Engineer: The target is ribonuclease P protein component 2 from Archaeoglobales: MKGLPPSLRRRYRYIAFEVISECKLNGSKLFEVFKETMLSLFGEMKPLGLELKYFDGRRGILRCYREALKDVKFGLNLVSNVENSRVVVVILGVGGTIKSCLRKFIGR

The starting nanobody, numbered sequentially along its chain: QVQLQESGGGLVQAGGSLRLSCAASGIIAIYHPMAWYRQTPGKQRERIAIITITGETDYVDSVKGRFTISRDDAKNTMYLQMNSLIPEDTAVYYCNLERLTPYGELNFWGRGTQVTVSS

Co-folded model of the target and the binder:
Amino acid sequence: MKGLPPSLRRRYRYIAFEVISECKLNGSKLFEVFKETMLSLFGEMKPLGLELKYFDGRRGILRCYREALKDVKFGLNLVSNVENSRVVVVILGVGGTIKSCLRKFIGR
Amino acid sequence: QVQLQESGGGLVQAGGSLRLSCAASGIIAIYHPMAWYRQTPGKQRERIAIITITGETDYVDSVKGRFTISRDDAKNTMYLQMNSLIPEDTAVYYCNLERLTPYGELNFWGRGTQVTVSS
């Protein structure tokens, strides 16, 4: 028996975003803040599928489960500080693959 | 132009330690996944340690607990601390950096550094 049909398997979405900040940002610290924000909002038991797939100091791509997309976008809009620096996270768009996000929203 | 340069290899007695360095130029290393590979004659190059853009690490079982991958942002340098070395660790060690582009993945490699562990 093959695994679950495609409609039942968890699928990912990729959120392209920009961080507006006065200071250089570290991807590790940024992702820690993303995870802490989501934990504060949604608790430990909600599976979000978060992974930071790309970050160049200004723009990035965050993976999440398709079903978590609205919640994760909401949480990103609430991020206001990283390492005591004020930040604003601006969502640039959503894609089904990392390459699509790079091409459409990052590769300028 | 992206360049990676390994250093710190050499001859060491079993049970000893070495620290390998991989200096990156032409790219900001912490924004890219990086890895250490090693290769013995007649075998395929094996990835033994990886560090992600968020600083998460993973290791093959044969080195887990003995080797530690890390990075120093200020020096734009990745490291491999190798402890409790055994003769089976003898190999050429390579630094790898993966750059994501809209057209695919680019992989950059150093020229390698020899590590020889004597009994």

Analyst: Every structure and outcome here is computed, and none is confirmed by experiment.

Engineer: How would you characterise the impact of I30D on the bound state?

Analyst: It is predicted to be greatly destabilised, so the starting design remains the template. I30, in CDR1, only grazes target N26, and with aspartate no reliable pose emerges. Losing so light a contact hardly explains that, though a charge near target D56 may be unwelcome.

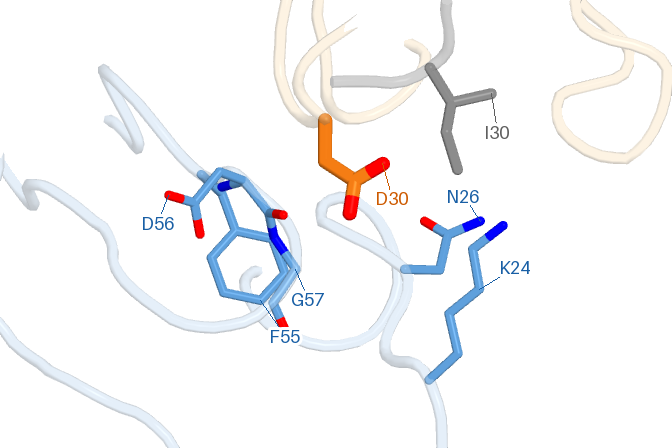
I30D on the earlier pose near target N26 and D56, with the old side chain gray, the new orange and target residues blue. Each close-up shows one of several predicted models, with close polar atoms joined by dashes; the text counts only contacts that most of the models share.

Engineer: Does T52S/I53L/G55D outperform the template?

Analyst: Yes, it is predicted to, and it becomes the template. In CDR2, position 52 makes no steady contact either way. I53 lay against target strand residues L52, Y54 and F55, while leucine keeps only L52. D55 reaches target S28, which glycine did not. In CDR3, P102 gains target R108 and L100 loses target Y54. This round cannot apportion the credit.

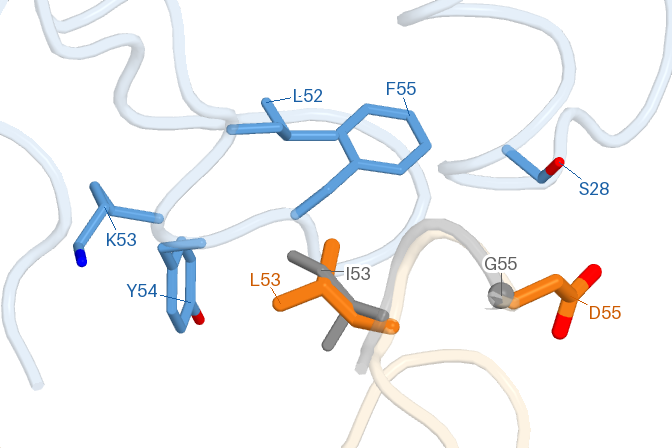
I53L and G55D with target S28, L52, Y54 and F55.

Engineer: If we make Y31F/T54I/Y103H, do we lose affinity?

Analyst: Yes, predicted affinity falls steeply, with no dependable pose. Binder Y31 hydrogen-bonds to the target's L25 backbone, which phenylalanine cannot do. T54 nestles against target S28, F31 and L52, where isoleucine may be too bulky. Y103 had no steady contact. Any of the three could be responsible.

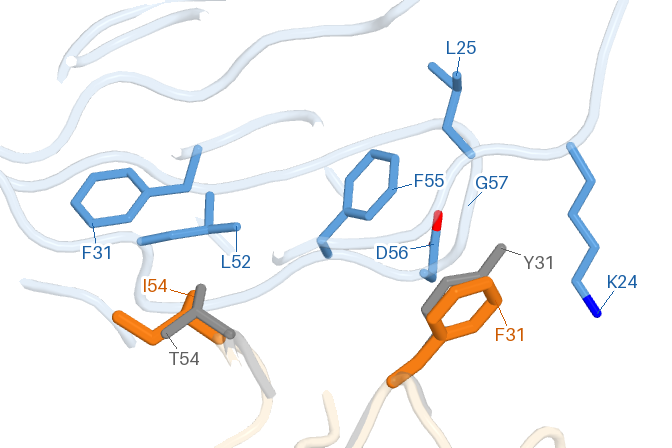
Y31F and T54I on the earlier pose, with target L25, F31, L52 and F55.

Engineer: After Y31H/T101L/P102M, does the binder hold the target more or less avidly?

Analyst: Far less avidly, the prediction suggests, and its placement is uncertain. Histidine shortens the side chain that reached target L25. In CDR3, T101 only brushed the target, but P102 rested on target L102, R103 and R108, and methionine may loosen that loop. The effects cannot be separated.

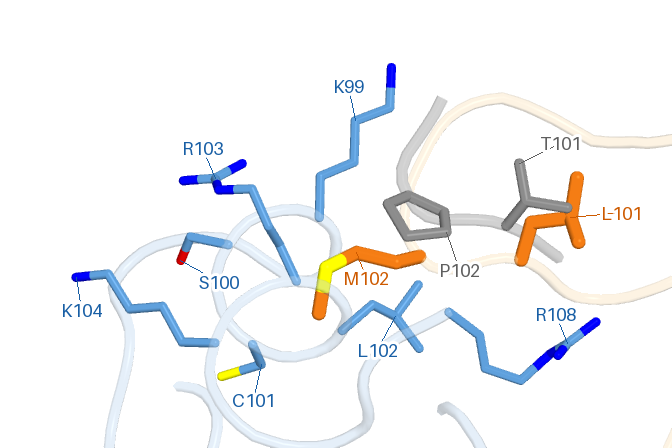
T101L and P102M on the earlier pose, near target L102, R103 and R108.

Engineer: Would L106E outcompete the template for the target?

Analyst: Yes, it is expected to, and we carry it forward. Neither side chain at this CDR3 position steadily touches the target. Binder L100 regains target Y54, while I30 eases off target N26 and P102 off target R108. The benefit looks indirect, perhaps from loop shape or attraction to a target rich in lysine and arginine.

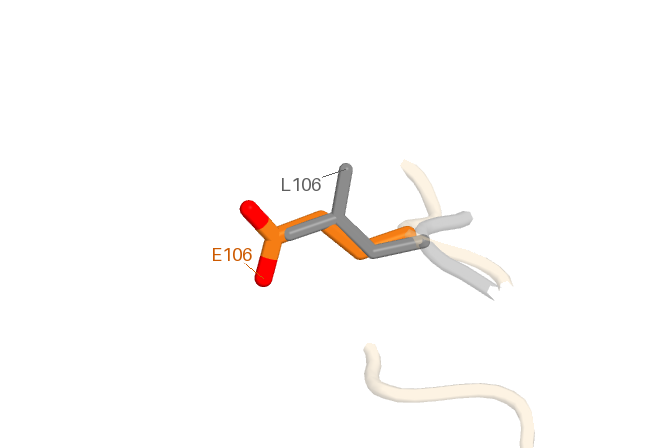
L106E, with no target residue close enough to draw.

Engineer: Assuming I30Y/Y31F/G104D were built, would it beat the template?

Analyst: Probably not; it is predicted to fall far short. Y30 sits more fully on target N26, and position 104 still just skims target K99. The binder's new F31 keeps the ring's contacts with target F55, D56 and G57 but loses the hydrogen bond to L25. That loss is a plausible cause, though it is not isolated.

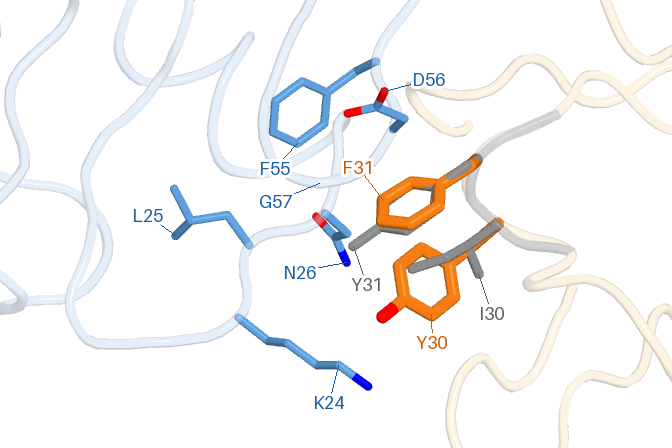
I30Y and Y31F with target L25, N26, F55, D56 and G57.

Engineer: What does Y31R alone do to the bound state?

Analyst: It destabilises it severely in the model. The binder adopts a different pose, with arginine making no steady contact. I infer that tyrosine is an anchor, offering a flat ring for target F55, D56 and G57 and a hydroxyl for the L25 backbone, a pairing that a flexible, charged side chain cannot copy.

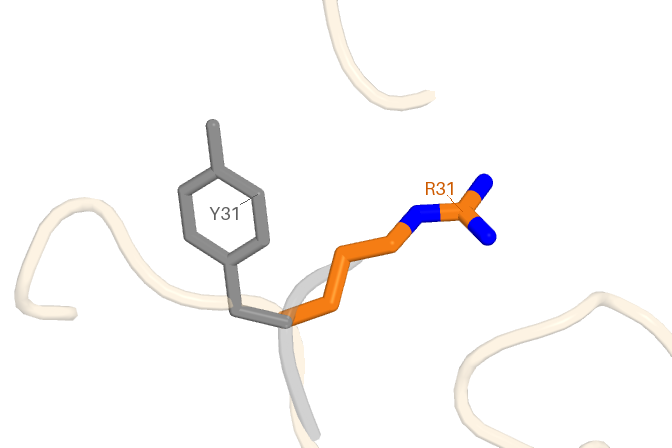
Y31R, with the old binder laid onto the new pose and no target residue near enough to draw.

Engineer: Does Y31R/T54P/D55N outperform the template?

Analyst: No, it is predicted to underperform badly, without a trustworthy pose. Besides losing Y31, it puts proline where T54 forms a backbone hydrogen bond with target S28, and proline has no amide hydrogen to donate. Asparagine removes D55's charge beside S28. Y31R is damaging by itself, so the other two cannot be judged.

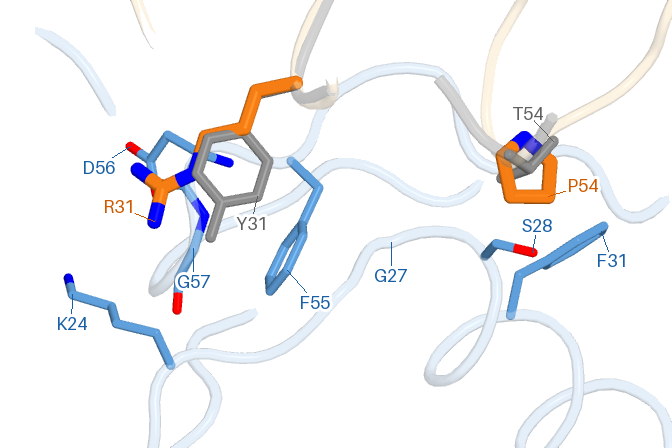
Y31R and T54P on the earlier pose, with target S28, F31, F55 and D56.

Engineer: If we make D55K, do we lose affinity?

Analyst: Yes, computed affinity drops sharply, and no convincing pose remains. D55 leans on target S28, near the start of a helix. Helix starts tend to favor negative charge, so a long, positive lysine may be a poor match.

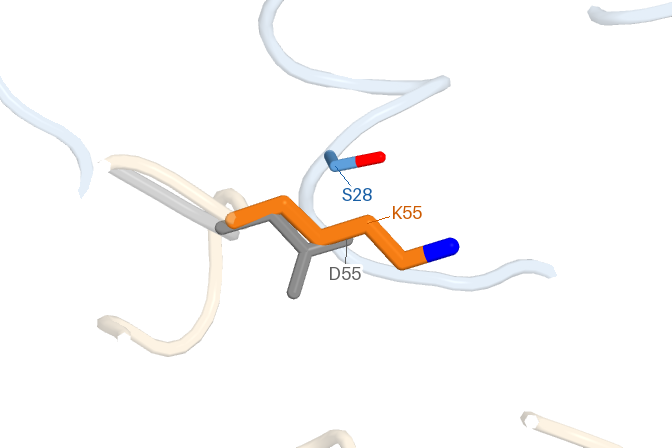
D55K beside target S28.

Engineer: After D55A/E56Q/T101V, is binding more or less avid?

Analyst: Much less avid, by prediction, with the pose unresolved. Alanine trims the side chain that met target S28. E56 lightly touched target F31 and K35, and T101 target L102. Removing two negative charges from CDR2 may matter, but no single change can be blamed.

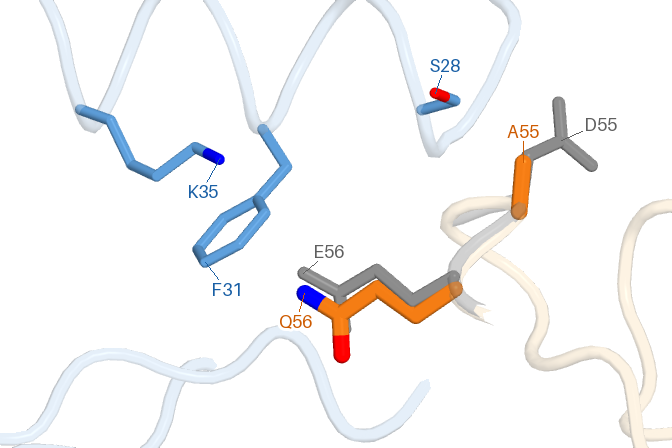
D55A and E56Q with target S28, F31 and K35.

Engineer: Would L53T/D55Y/P102L outcompete the template?

Analyst: No, it is expected to lose heavily. The binder shifts to another pose, and positions 53 and 55 give up target L52, Y54 and S28. The new leucine at 102 lies against target L39, K46 and L48, with backbone hydrogen bonds to K46, G49 and L50. Those contacts apparently do not make up for the original site.

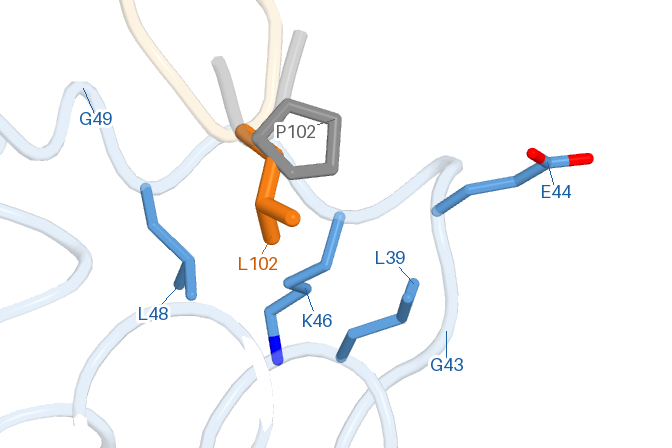
P102L near target L39, K46 and L48, with the old binder laid onto the new pose.

Engineer: Assuming T54H were built, would it beat the template?

Analyst: Probably not; the model puts it far behind and cannot place it reliably. Threonine fits against target S28, F31 and L52 while its backbone bonds to S28. A histidine ring may be too large to allow that close approach.

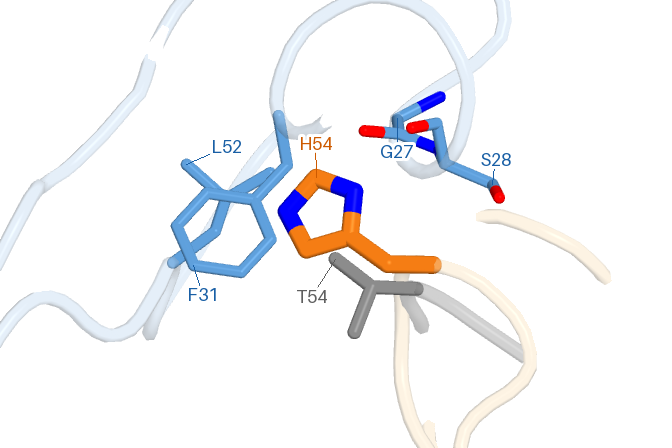
T54H on the earlier pose, with target S28, F31 and L52.

Engineer: How does D55G, restoring the original residue, affect the bound state?

Analyst: The predicted destabilisation is large. Glycine loses target S28, and binder L100 loses target Y54, although I30 picks up target N26. This isolates the aspartate's value in the present template, and suggests that lysine's problem was partly the absence of aspartate.

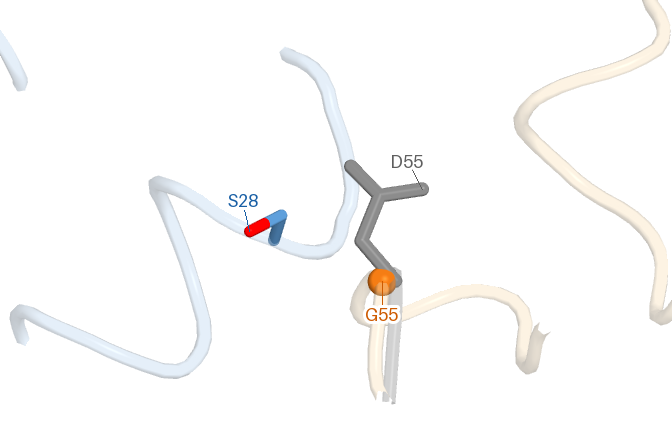
D55G beside target S28.

Engineer: Does Y31W/T54V/G104T outperform the template?

Analyst: No, it is modelled as far weaker, with no credible pose. Tryptophan lacks the hydroxyl suited to target L25. Valine matches threonine's size beside target S28 but is nonpolar, and threonine at 104 adds bulk near target K99. Their individual effects are unknown.

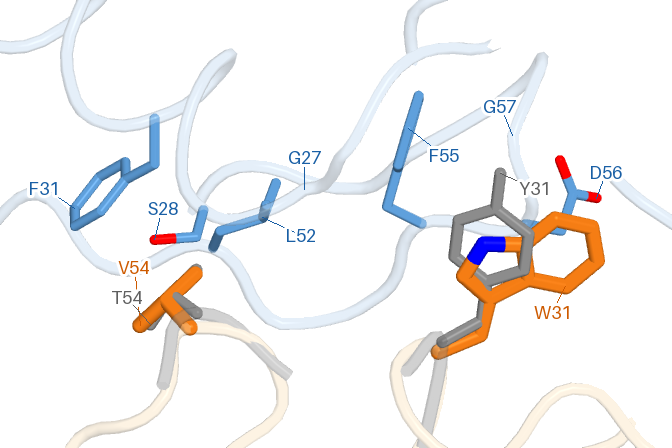
Y31W and T54V with target S28, F31, L52 and F55.

Engineer: If we make I28D, do we lose affinity?

Analyst: No, we are predicted to gain it, and this becomes the template. I28, in CDR1, had no steady partner, whereas aspartate forms a salt bridge with target loop residue K24. Binder Y31 now contacts K24 too. Unlike I30D, this change gives the acid a positive partner, which probably explains the gain.

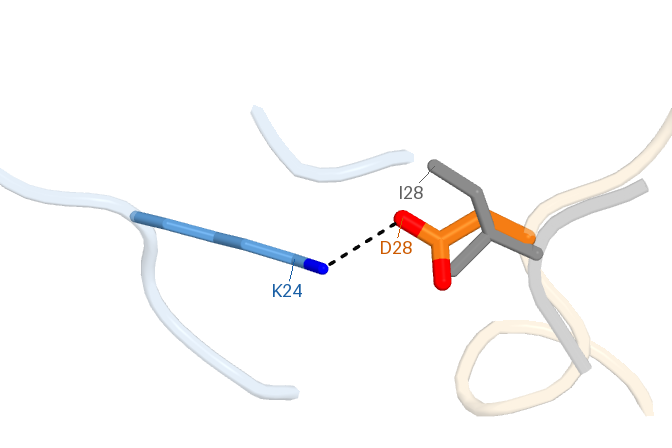
I28D with target K24.

Engineer: After L53V, is the target held more or less avidly?

Analyst: Less avidly, the prediction says, so leucine stays. In this template it rests on target L52 and Y54, while valine merely skims G27, S28 and L52. The shorter side chain seems unable to cover that hydrophobic patch.

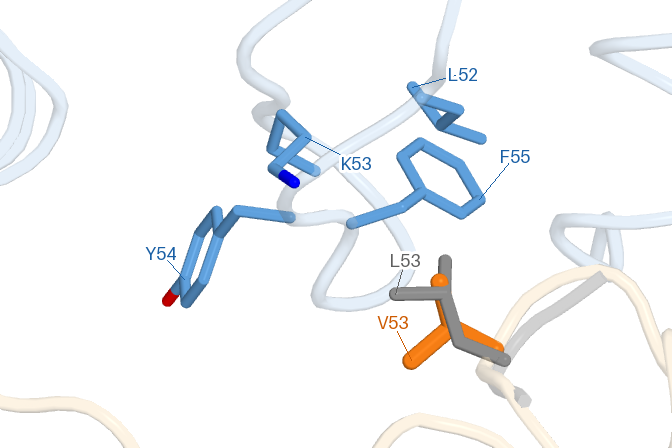
L53V with target L52, Y54 and F55.

Engineer: Which design is best overall?

Analyst: The one carrying I28D/T52S/I53L/G55D/L106E, with a confidently modelled interface and far better predicted binding than the start: QVQLQESGGGLVQAGGSLRLSCAASGIDAIYHPMAWYRQTPGKQRERIAIISLTDETDYVDSVKGRFTISRDDAKNTMYLQMNSLIPEDTAVYYCNLERLTPYGEENFWGRGTQVTVSS

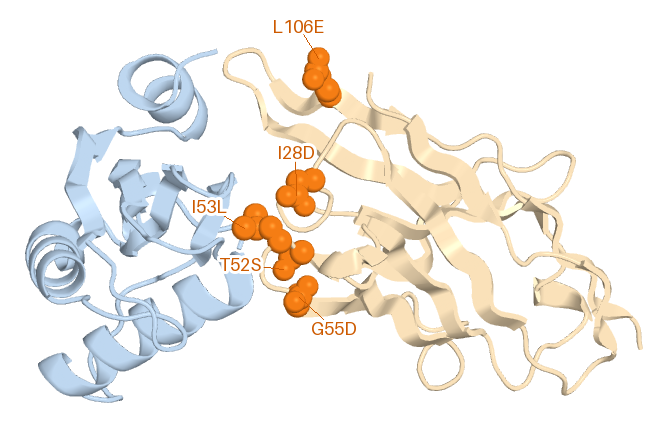
The final complex, target pale blue and binder pale orange, with side chains that differ from the start as orange spheres.

Engineer: What does this target want from a binder?

Analyst: In CDR1, the predictions favor tyrosine at 31, bonded to the target's L25 backbone and lying against K24, F55, D56 and G57. They also favor aspartate at 28, which joins framework D73 in salt-bridging target K24.

In CDR2, they favor a hydrophobic side chain as long as leucine at 53 for target L52 and Y54, a compact threonine at 54 for target S28, F31 and L52, and aspartate at 55 against target S28.

In CDR3, L100 covers target Y54, I98 and L102, and P102 meets target L102 and R103, though neither was changed alone. Glutamate at 106 is favored without direct contact.

They argue against aspartate at 30, arginine at 31, valine at 53, histidine at 54, and lysine or glycine at 55. Negative charge is favored at particular positions, so a basic target is no reason to add it everywhere.